Tuning a nanobody against BgtE-5665 from Blumeria

The target was BgtE-5665, a protein from the powdery mildew fungus Blumeria, with this sequence: MKTFQIASIVAVLSFLKPIVAKKLFYCGPAEVSVEHVDSVAKYLWTHKIWTYQSDHEGAFPHYYGESDYGELRKFPLLPSGFVWTFGSFNHYVVSNEKGDYIKLYYVGTDGTVECDIPRD

The starting binder was a nanobody (VHH), with this sequence: QVKLQQSGGGLVQPGGSLRLSCAASESVSNIVSRGWYRQAPGNQRELVATITSKGREIYADSVKGRFTISRDNAKNTVYLQMNNLEPGDTAVYYCNLVAKVNDPDEDDYWGQGTQVTVSS

Predicted complex (target, then binder):
């Protein structure tokens, strides 16, 4: 008289409920989440047009240029997952308003590098 | 090698007008934007106005309707016409030029600064 462990299997699977996996990758020396990149890419179009930092970097989000995807804007990214509001940064996002152009950059000592954002 | 030379500025009474000029020492390729920032004592540098390479003008809310940015590409010069000046406009004004030498790198050029003082 053994109850099959169907309930135990279901309970284990319930503990393994699908969660939104935080997909992580390296961009320069820092580990960054894809979710955070996408959040910042959207945020910079809804954030006030101007947030300032030290006096040599200008204000953000700011006009980055034009592309086949329309206007591009730039905003700093903190690998920690917090939204940048002031101060220094080594990463930034460039995105269009529609959200189908998103790039991540790392500012290193040897120049700026585009990081590959893992996509399914 | 590119130098930005500012001119204009000075002391005016409230309600007065000034025009700032900023000339680049040479023609600059791949200009993204030109603009004006200001910094009052004890504050961080803040955006005043930007004109993009396509001629779109972006203004801080505090100066909309009073300040006008314009450019003369033949003279490598950007202008800021400041009307109806208020004591809160008192600051050092810096011109800025952003260009892309090697995408994604942005080169920022800054003028030497000019004092604008609005005092009764």
């Amino acid at each position: 008289m053994k109850t099959f462990q169907i309930a135990s299997i279901v309970a284990v699977l319930s503990f393994l409920k699908p969660i939104v996996a935080k997909k992580l990758f390296y961009c320069g020396p820092a580990e960054v989440s894809v979710e955070h990149v996408d959040s910042v890419a959207k945020y910079l179009w809804t954030h006030k047009i101007w947030t300032y930092q030290s006096d040599h970097e200008g204000a953000f989000p700011h006009y980055y240029g034009e592309s086949d995807y329309g206007e591009l804007r730039k905003f700093p990214l903190l690998p920690s997952g917090f939204v940048w509001t002031f101060g220094s940064f080594n990463h930034y996002v460039v995105s269009n308003e529609k959200g189908d152009y998103i790039k991540l950059y790392y500012v290193g000592t040897d120049g700026t590098v585009e990081c590959d954002i893992p996509r399914d | 090698q590119v130098k930005l030379q500012q001119s204009g500025g000075g002391l005016v009474q409230p309600g007065g007008s000034l025009r700032l000029s900023c000339a680049a020492s040479e023609s600059v390729s791949n200009i993204v934007s030109r603009g004006w920032y200001r910094q009052a004592p004890g504050n961080q540098r803040e955006l005043v106005a930007t004109i993009t390479s396509k001629g779109r003008e972006i203004y801080a809310d505090s100066v909309k309707g009073r300040f006008t940015i314009s450019r003369d590409n033949a003279k490598n010069t950007v202008y800021l016409q400041m009307n109806n000046l208020e004591p809160g406009d008192t600051a050092v004004y810096y011109c800025n030029l952003v260009a892309k030498v090697n995408d994604p790198d942005e080169d920022d050029y800054w003028g030497q600064g000019t004092q604008v003082t609005v005092s009764s």

Residues are numbered sequentially along each chain, with no antibody numbering scheme. All structures and effects on binding described here were computed, and none was tested by experiment.

The site on the target combined a strand running from His62 to Glu66, further strand residues including Glu71, Lys74, Tyr105 and Thr112, and a loop bearing Trp50, Gln53 and the acidic Asp55 and Glu57. At the start, the binder's CDR1 rested on target Tyr63 and Tyr64, CDR2 reached Tyr63, Glu66 and Glu71, and CDR3 met Tyr64, Lys74, Tyr105 and Thr112. The binder's framework lay against the loop. Each mutation was made on the best design so far, called the working design.

In trial 1, with D108M in CDR3, affinity for the target was predicted to increase. Binder Asp108 had made no lasting contact, whereas the methionine lay against target Glu57. Removing a negative charge beside an acidic loop probably helped. Elsewhere, binder Glu106 gained a hydrogen bond to target His62, and binder Asp105 lost one to the backbone of target Thr112. The mutation was kept.

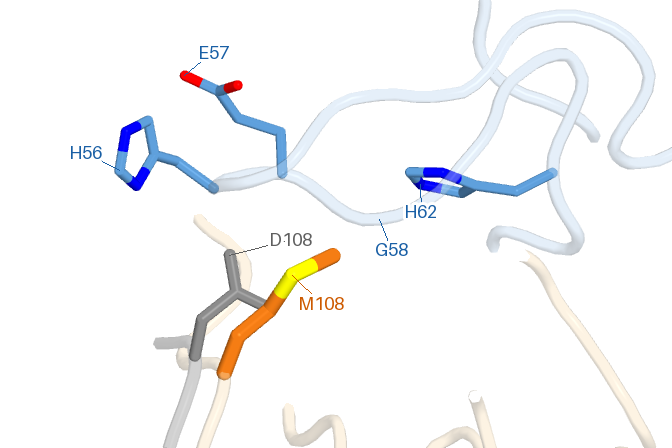
D108M is shown with the old side chain in gray, the new one in orange, and target His56, Glu57, Gly58 and His62 in blue. The close-ups each come from a single predicted structure, whose polar contacts are dashed; the description keeps to bonds found in a majority of the models.

Trial 2 compared S33Y, in CDR1, with the working design, and predicted binding was better. The serine had only grazed target Tyr63, while the tyrosine reached target Trp50 and His62. A large ring seemed well suited to this aromatic patch, covering surface that a serine could not. Tyr33 was carried forward.

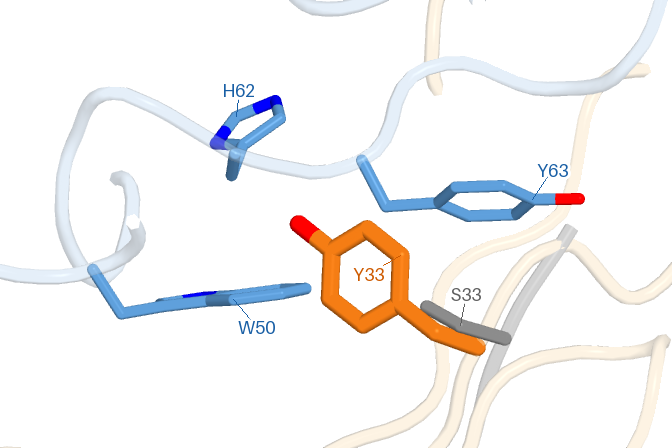
S33Y is shown with target Trp50, His62 and Tyr63.

Trial 3 made Y33G, and relative to the working design, modeled binding deteriorated sharply. Glycine gave up the packing against target Trp50 and His62. Binder Val32 also came off target Tyr64, and hydrogen bonds from the binder's framework to target Ala59 and Gln53 disappeared, suggesting that the ring helped seat the wider interface. The tyrosine stayed.

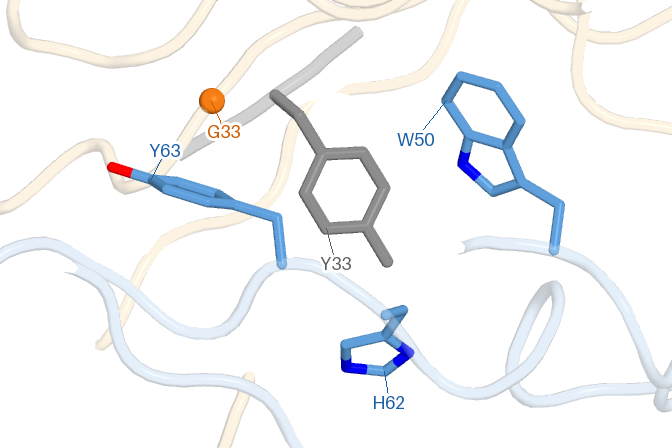
Y33G is shown with target Trp50, His62 and Tyr63.

Carrying N102S in trial 4, the binder was expected to bind the target much as before. Neither asparagine nor serine at this CDR3 position held a steady contact with the target, which probably explained the indifference. The mutation was not adopted.

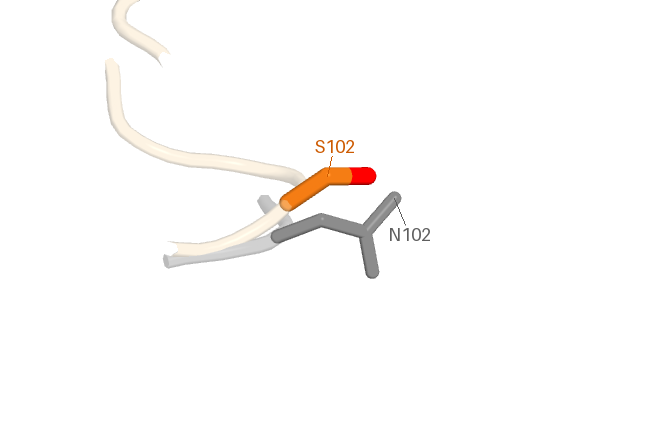
N102S is shown with no target residue near enough to draw.

In trial 5, E106S in CDR3 was predicted to be highly detrimental to binding. The glutamate had formed a salt bridge with target Lys74, hydrogen bonded to target His62 and lain along target Tyr64. Serine, short and uncharged, preserved none of this, which was the likely cause of the loss. Glu106 was retained.

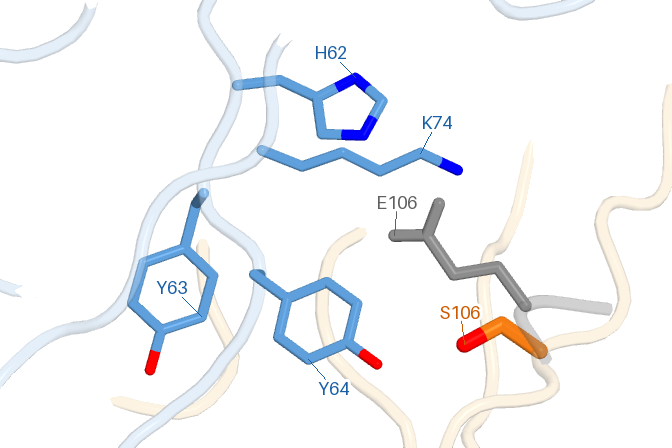
E106S is shown with target His62, Tyr63, Tyr64 and Lys74.

With M108Q in trial 6, computed affinity increased. Glutamine leaned on target Glu57 just as methionine had. Binder Leu47 lost its backbone hydrogen bond to target Gln53, and binder Glu106 now sat near the like charge of target Glu57, so the contacts did not explain the gain. A neutral, polar amide may simply have suited this polar loop better. Gln108 entered the working design.

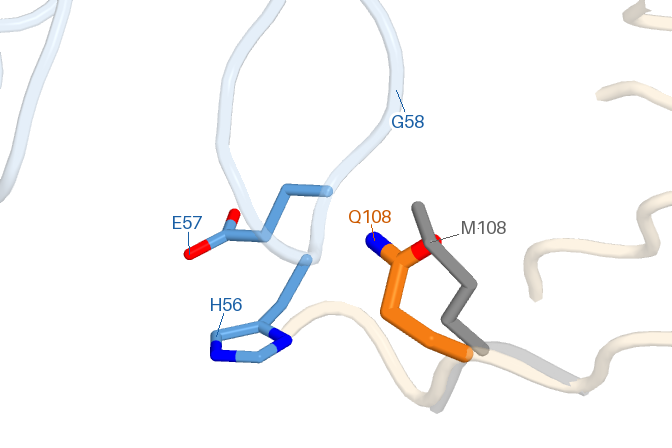
M108Q is shown with target His56, Glu57 and Gly58.

Trial 7 set P104G, in CDR3, against the working design, and the prediction was worse. Glycine preserved the backbone hydrogen bond to target Tyr64 but lost the proline's contact with target Tyr105 and Thr112. A new hydrogen bond from binder Ser53 to target Tyr63 did not compensate. Proline restricts the backbone and glycine frees it, so the loop may have held its shape less well. Pro104 stayed.

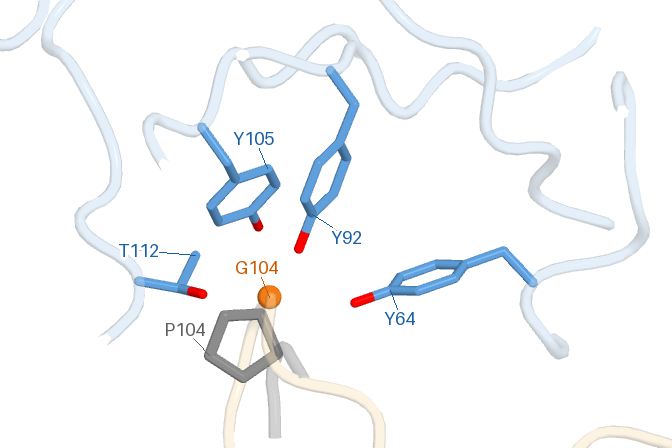
P104G is shown with target Tyr64, Tyr92, Tyr105 and Thr112.

Trial 8 introduced V32G in CDR1, and predicted binding deteriorated greatly. The valine had nestled against target Tyr63 and Tyr64, while glycine scarcely reached Tyr63. Hydrogen bonds from binder Tyr37 to target Trp50 and from binder Glu106 to target His62 also went. The target's tyrosines apparently needed a nonpolar side chain to rest against, and the mutation was discarded.

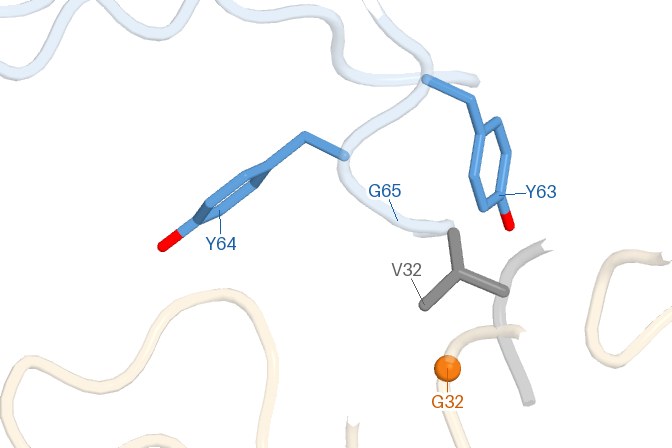
V32G is shown with target Tyr63, Tyr64 and Gly65.

Bearing P104S in trial 9, the binder was expected to bind less readily. Serine maintained the contact with target Tyr105 and Thr112, and its backbone hydrogen bond went to target Tyr92 in place of Tyr64. Elsewhere the binder gained hydrogen bonds to target His62, Tyr63 and Tyr64 and lost one to target Trp50. These contacts offered no clear reason for the decline, but taken with the glycine result, it suggested that proline's rigidity mattered. The proline was retained.

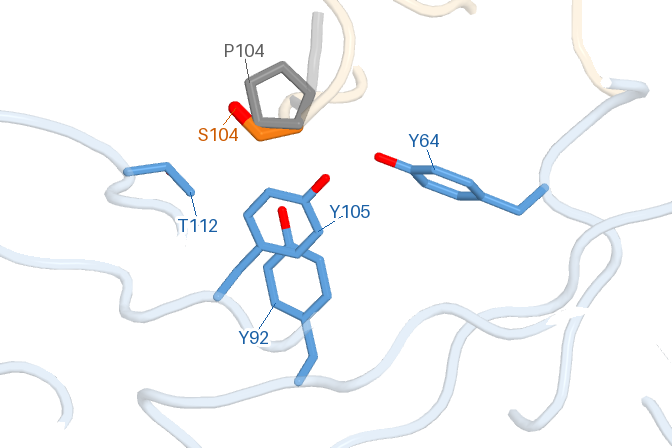
P104S is shown with target Tyr64, Tyr92, Tyr105 and Thr112.

In trial 10, E106T was modeled as strongly detrimental relative to the working design. Threonine only brushed target Glu57, Tyr64 and Lys74, with no salt bridge to Lys74 or hydrogen bond to target His62. Any relief from removing a negative charge near Glu57 seemed small beside those losses. The glutamate stayed.

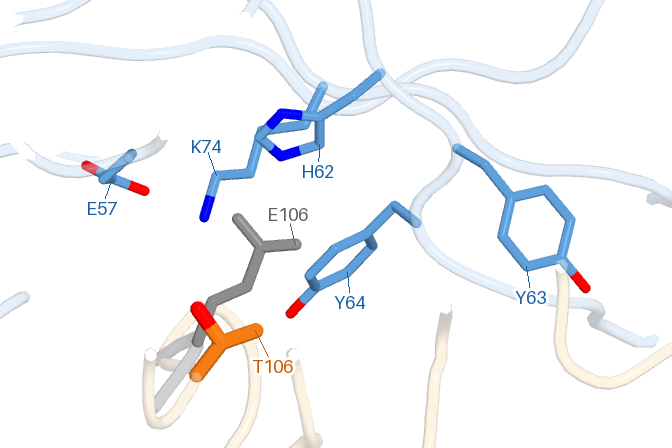
E106T is shown with target Glu57, His62, Tyr63, Tyr64 and Lys74.

With Q108T in trial 11, predicted affinity stayed about level. Threonine made only glancing contact with target His56 and Glu57, where glutamine had packed against Glu57. Meanwhile, binder Tyr33 gained a hydrogen bond to target His62, and binder Glu106 was no longer close to target Glu57. Either these shifts offset the lost packing or that packing mattered little. Gln108 remained.

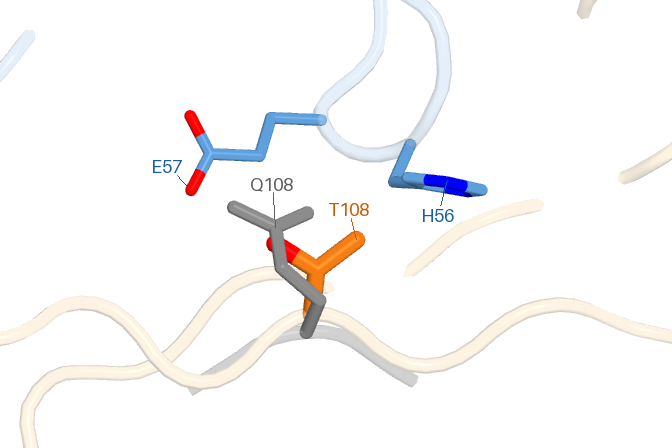
Q108T is shown with target His56 and Glu57.

Trial 12 compared V32L with the working design, and the two were about equivalent in modeled binding. Leucine sat against target Tyr63 and Tyr64 as valine had, and binder Tyr33 picked up a hydrogen bond to target His62. There appeared to be room for a slightly larger aliphatic group but no reward for it, and the valine was kept.

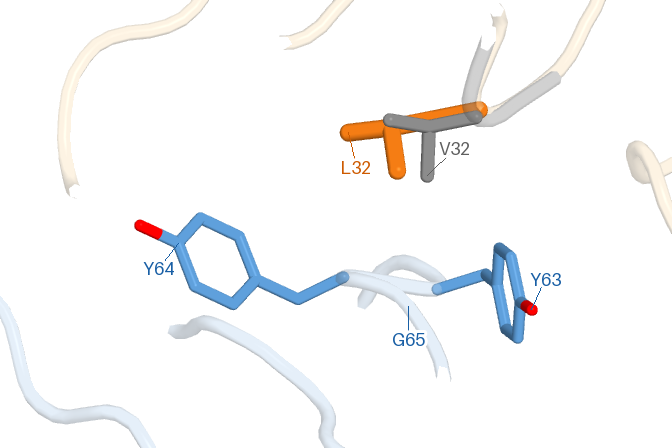
V32L is shown with target Tyr63, Tyr64 and Gly65.

Trial 13 made V32D, and computed binding fell far below that of the working design. Valine had fitted against target Tyr63 and Tyr64, but the aspartate variant could not be placed reliably, so its contacts were unknown. A plausible reason was the cost of stripping water from a carboxylate to set it against aromatic rings. The mutation was dropped.

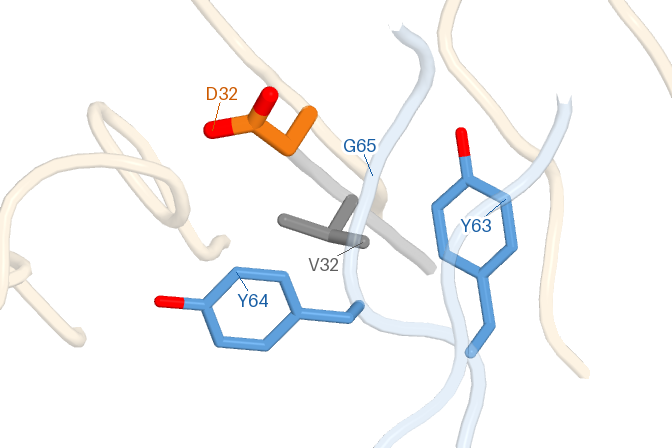
V32D is shown with target Tyr63, Tyr64 and Gly65.

Carrying E106D in trial 14, the binder was predicted to bind much less readily. Aspartate retained the salt bridge with target Lys74 and stayed near target Glu57, but lost the hydrogen bond to target His62 and the packing against His62 and Tyr64. Charge alone therefore seemed insufficient, and glutamate's extra methylene probably supplied the reach to engage these partners together. Glu106 stayed.

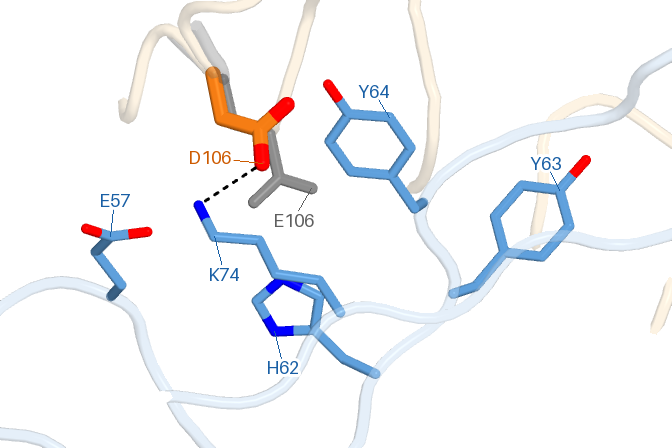
E106D is shown with target Glu57, His62, Tyr63, Tyr64 and Lys74.

In trial 15, K100R in CDR3 was expected to be roughly neutral for binding. Like lysine, arginine lay along target Tyr64 and hydrogen bonded to its backbone, so either long, basic side chain appeared to serve. Hydrogen bonds shifted elsewhere, with binder Tyr33 replacing binder Glu106 as the partner of target His62, for example, but to no evident net effect. The lysine remained.

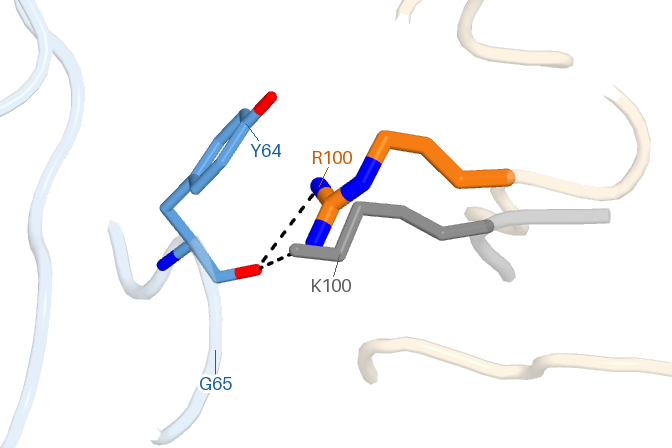
K100R is shown with target Tyr64 and Gly65.

With Y33A in trial 16, predicted affinity decreased steeply. The tyrosine had spanned target Trp50, His62 and Tyr63, whereas alanine only skimmed Tyr63. As with glycine here, binder Val32 left target Tyr64 and binder Tyr37 lost its hydrogen bond to the backbone of target Ala59. A methyl group apparently could not stand in for the ring, and Tyr33 was retained.

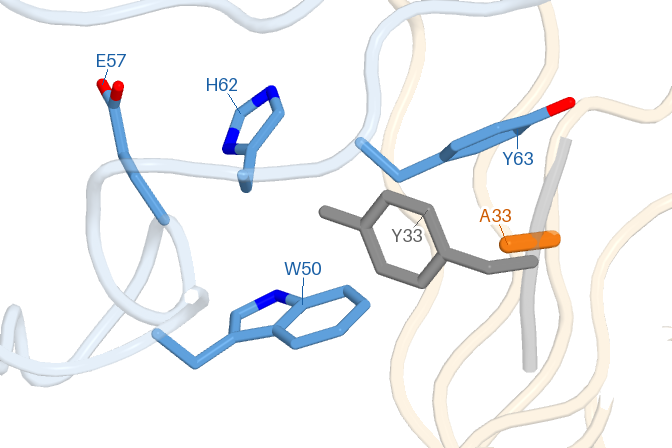
Y33A is shown with target Trp50, Glu57, His62 and Tyr63.

The best design overall was the one reached in trial 6, which differed from the start by S33Y and D108Q. Its interface was modeled with confidence, and it was predicted to bind far better than the starting nanobody. Its sequence was: QVKLQQSGGGLVQPGGSLRLSCAASESVSNIVYRGWYRQAPGNQRELVATITSKGREIYADSVKGRFTISRDNAKNTVYLQMNNLEPGDTAVYYCNLVAKVNDPDEDQYWGQGTQVTVSS

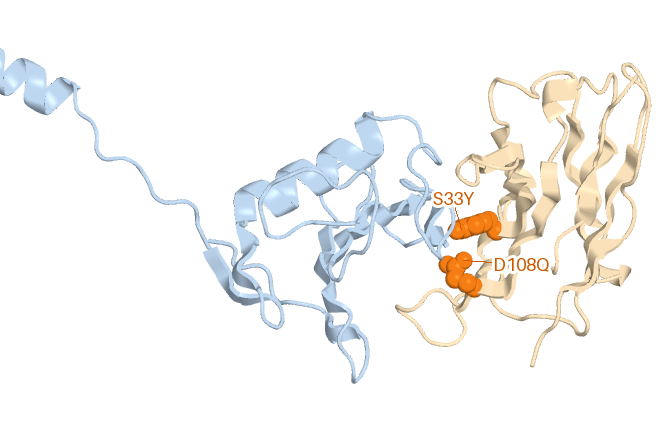
The final complex is shown with the target in pale blue, the binder in pale orange, and the side chains changed by S33Y and D108Q as orange spheres.

Taken together, the predictions favored a binder that covered the target's aromatic patch of Trp50, His62, Tyr63 and Tyr64. In CDR1, that meant valine or leucine at position 32 and a large ring, here tyrosine, at 33. In CDR3, it meant glutamate at 106, with both the charge for target Lys74 and the length for target His62 and Tyr64, along with proline at 104 and lysine or arginine at 100. Beside target Glu57, they favored a neutral, polar residue at binder position 108, either glutamine or threonine, while position 102 tolerated serine. The CDR2 and framework contacts were never mutated, so their importance remained unknown. The choices to avoid, by these predictions, were glycine or aspartate at 32, a small side chain at 33, a more flexible residue at 104, aspartate at 108, and a shorter side chain at 106, even one that kept the charge.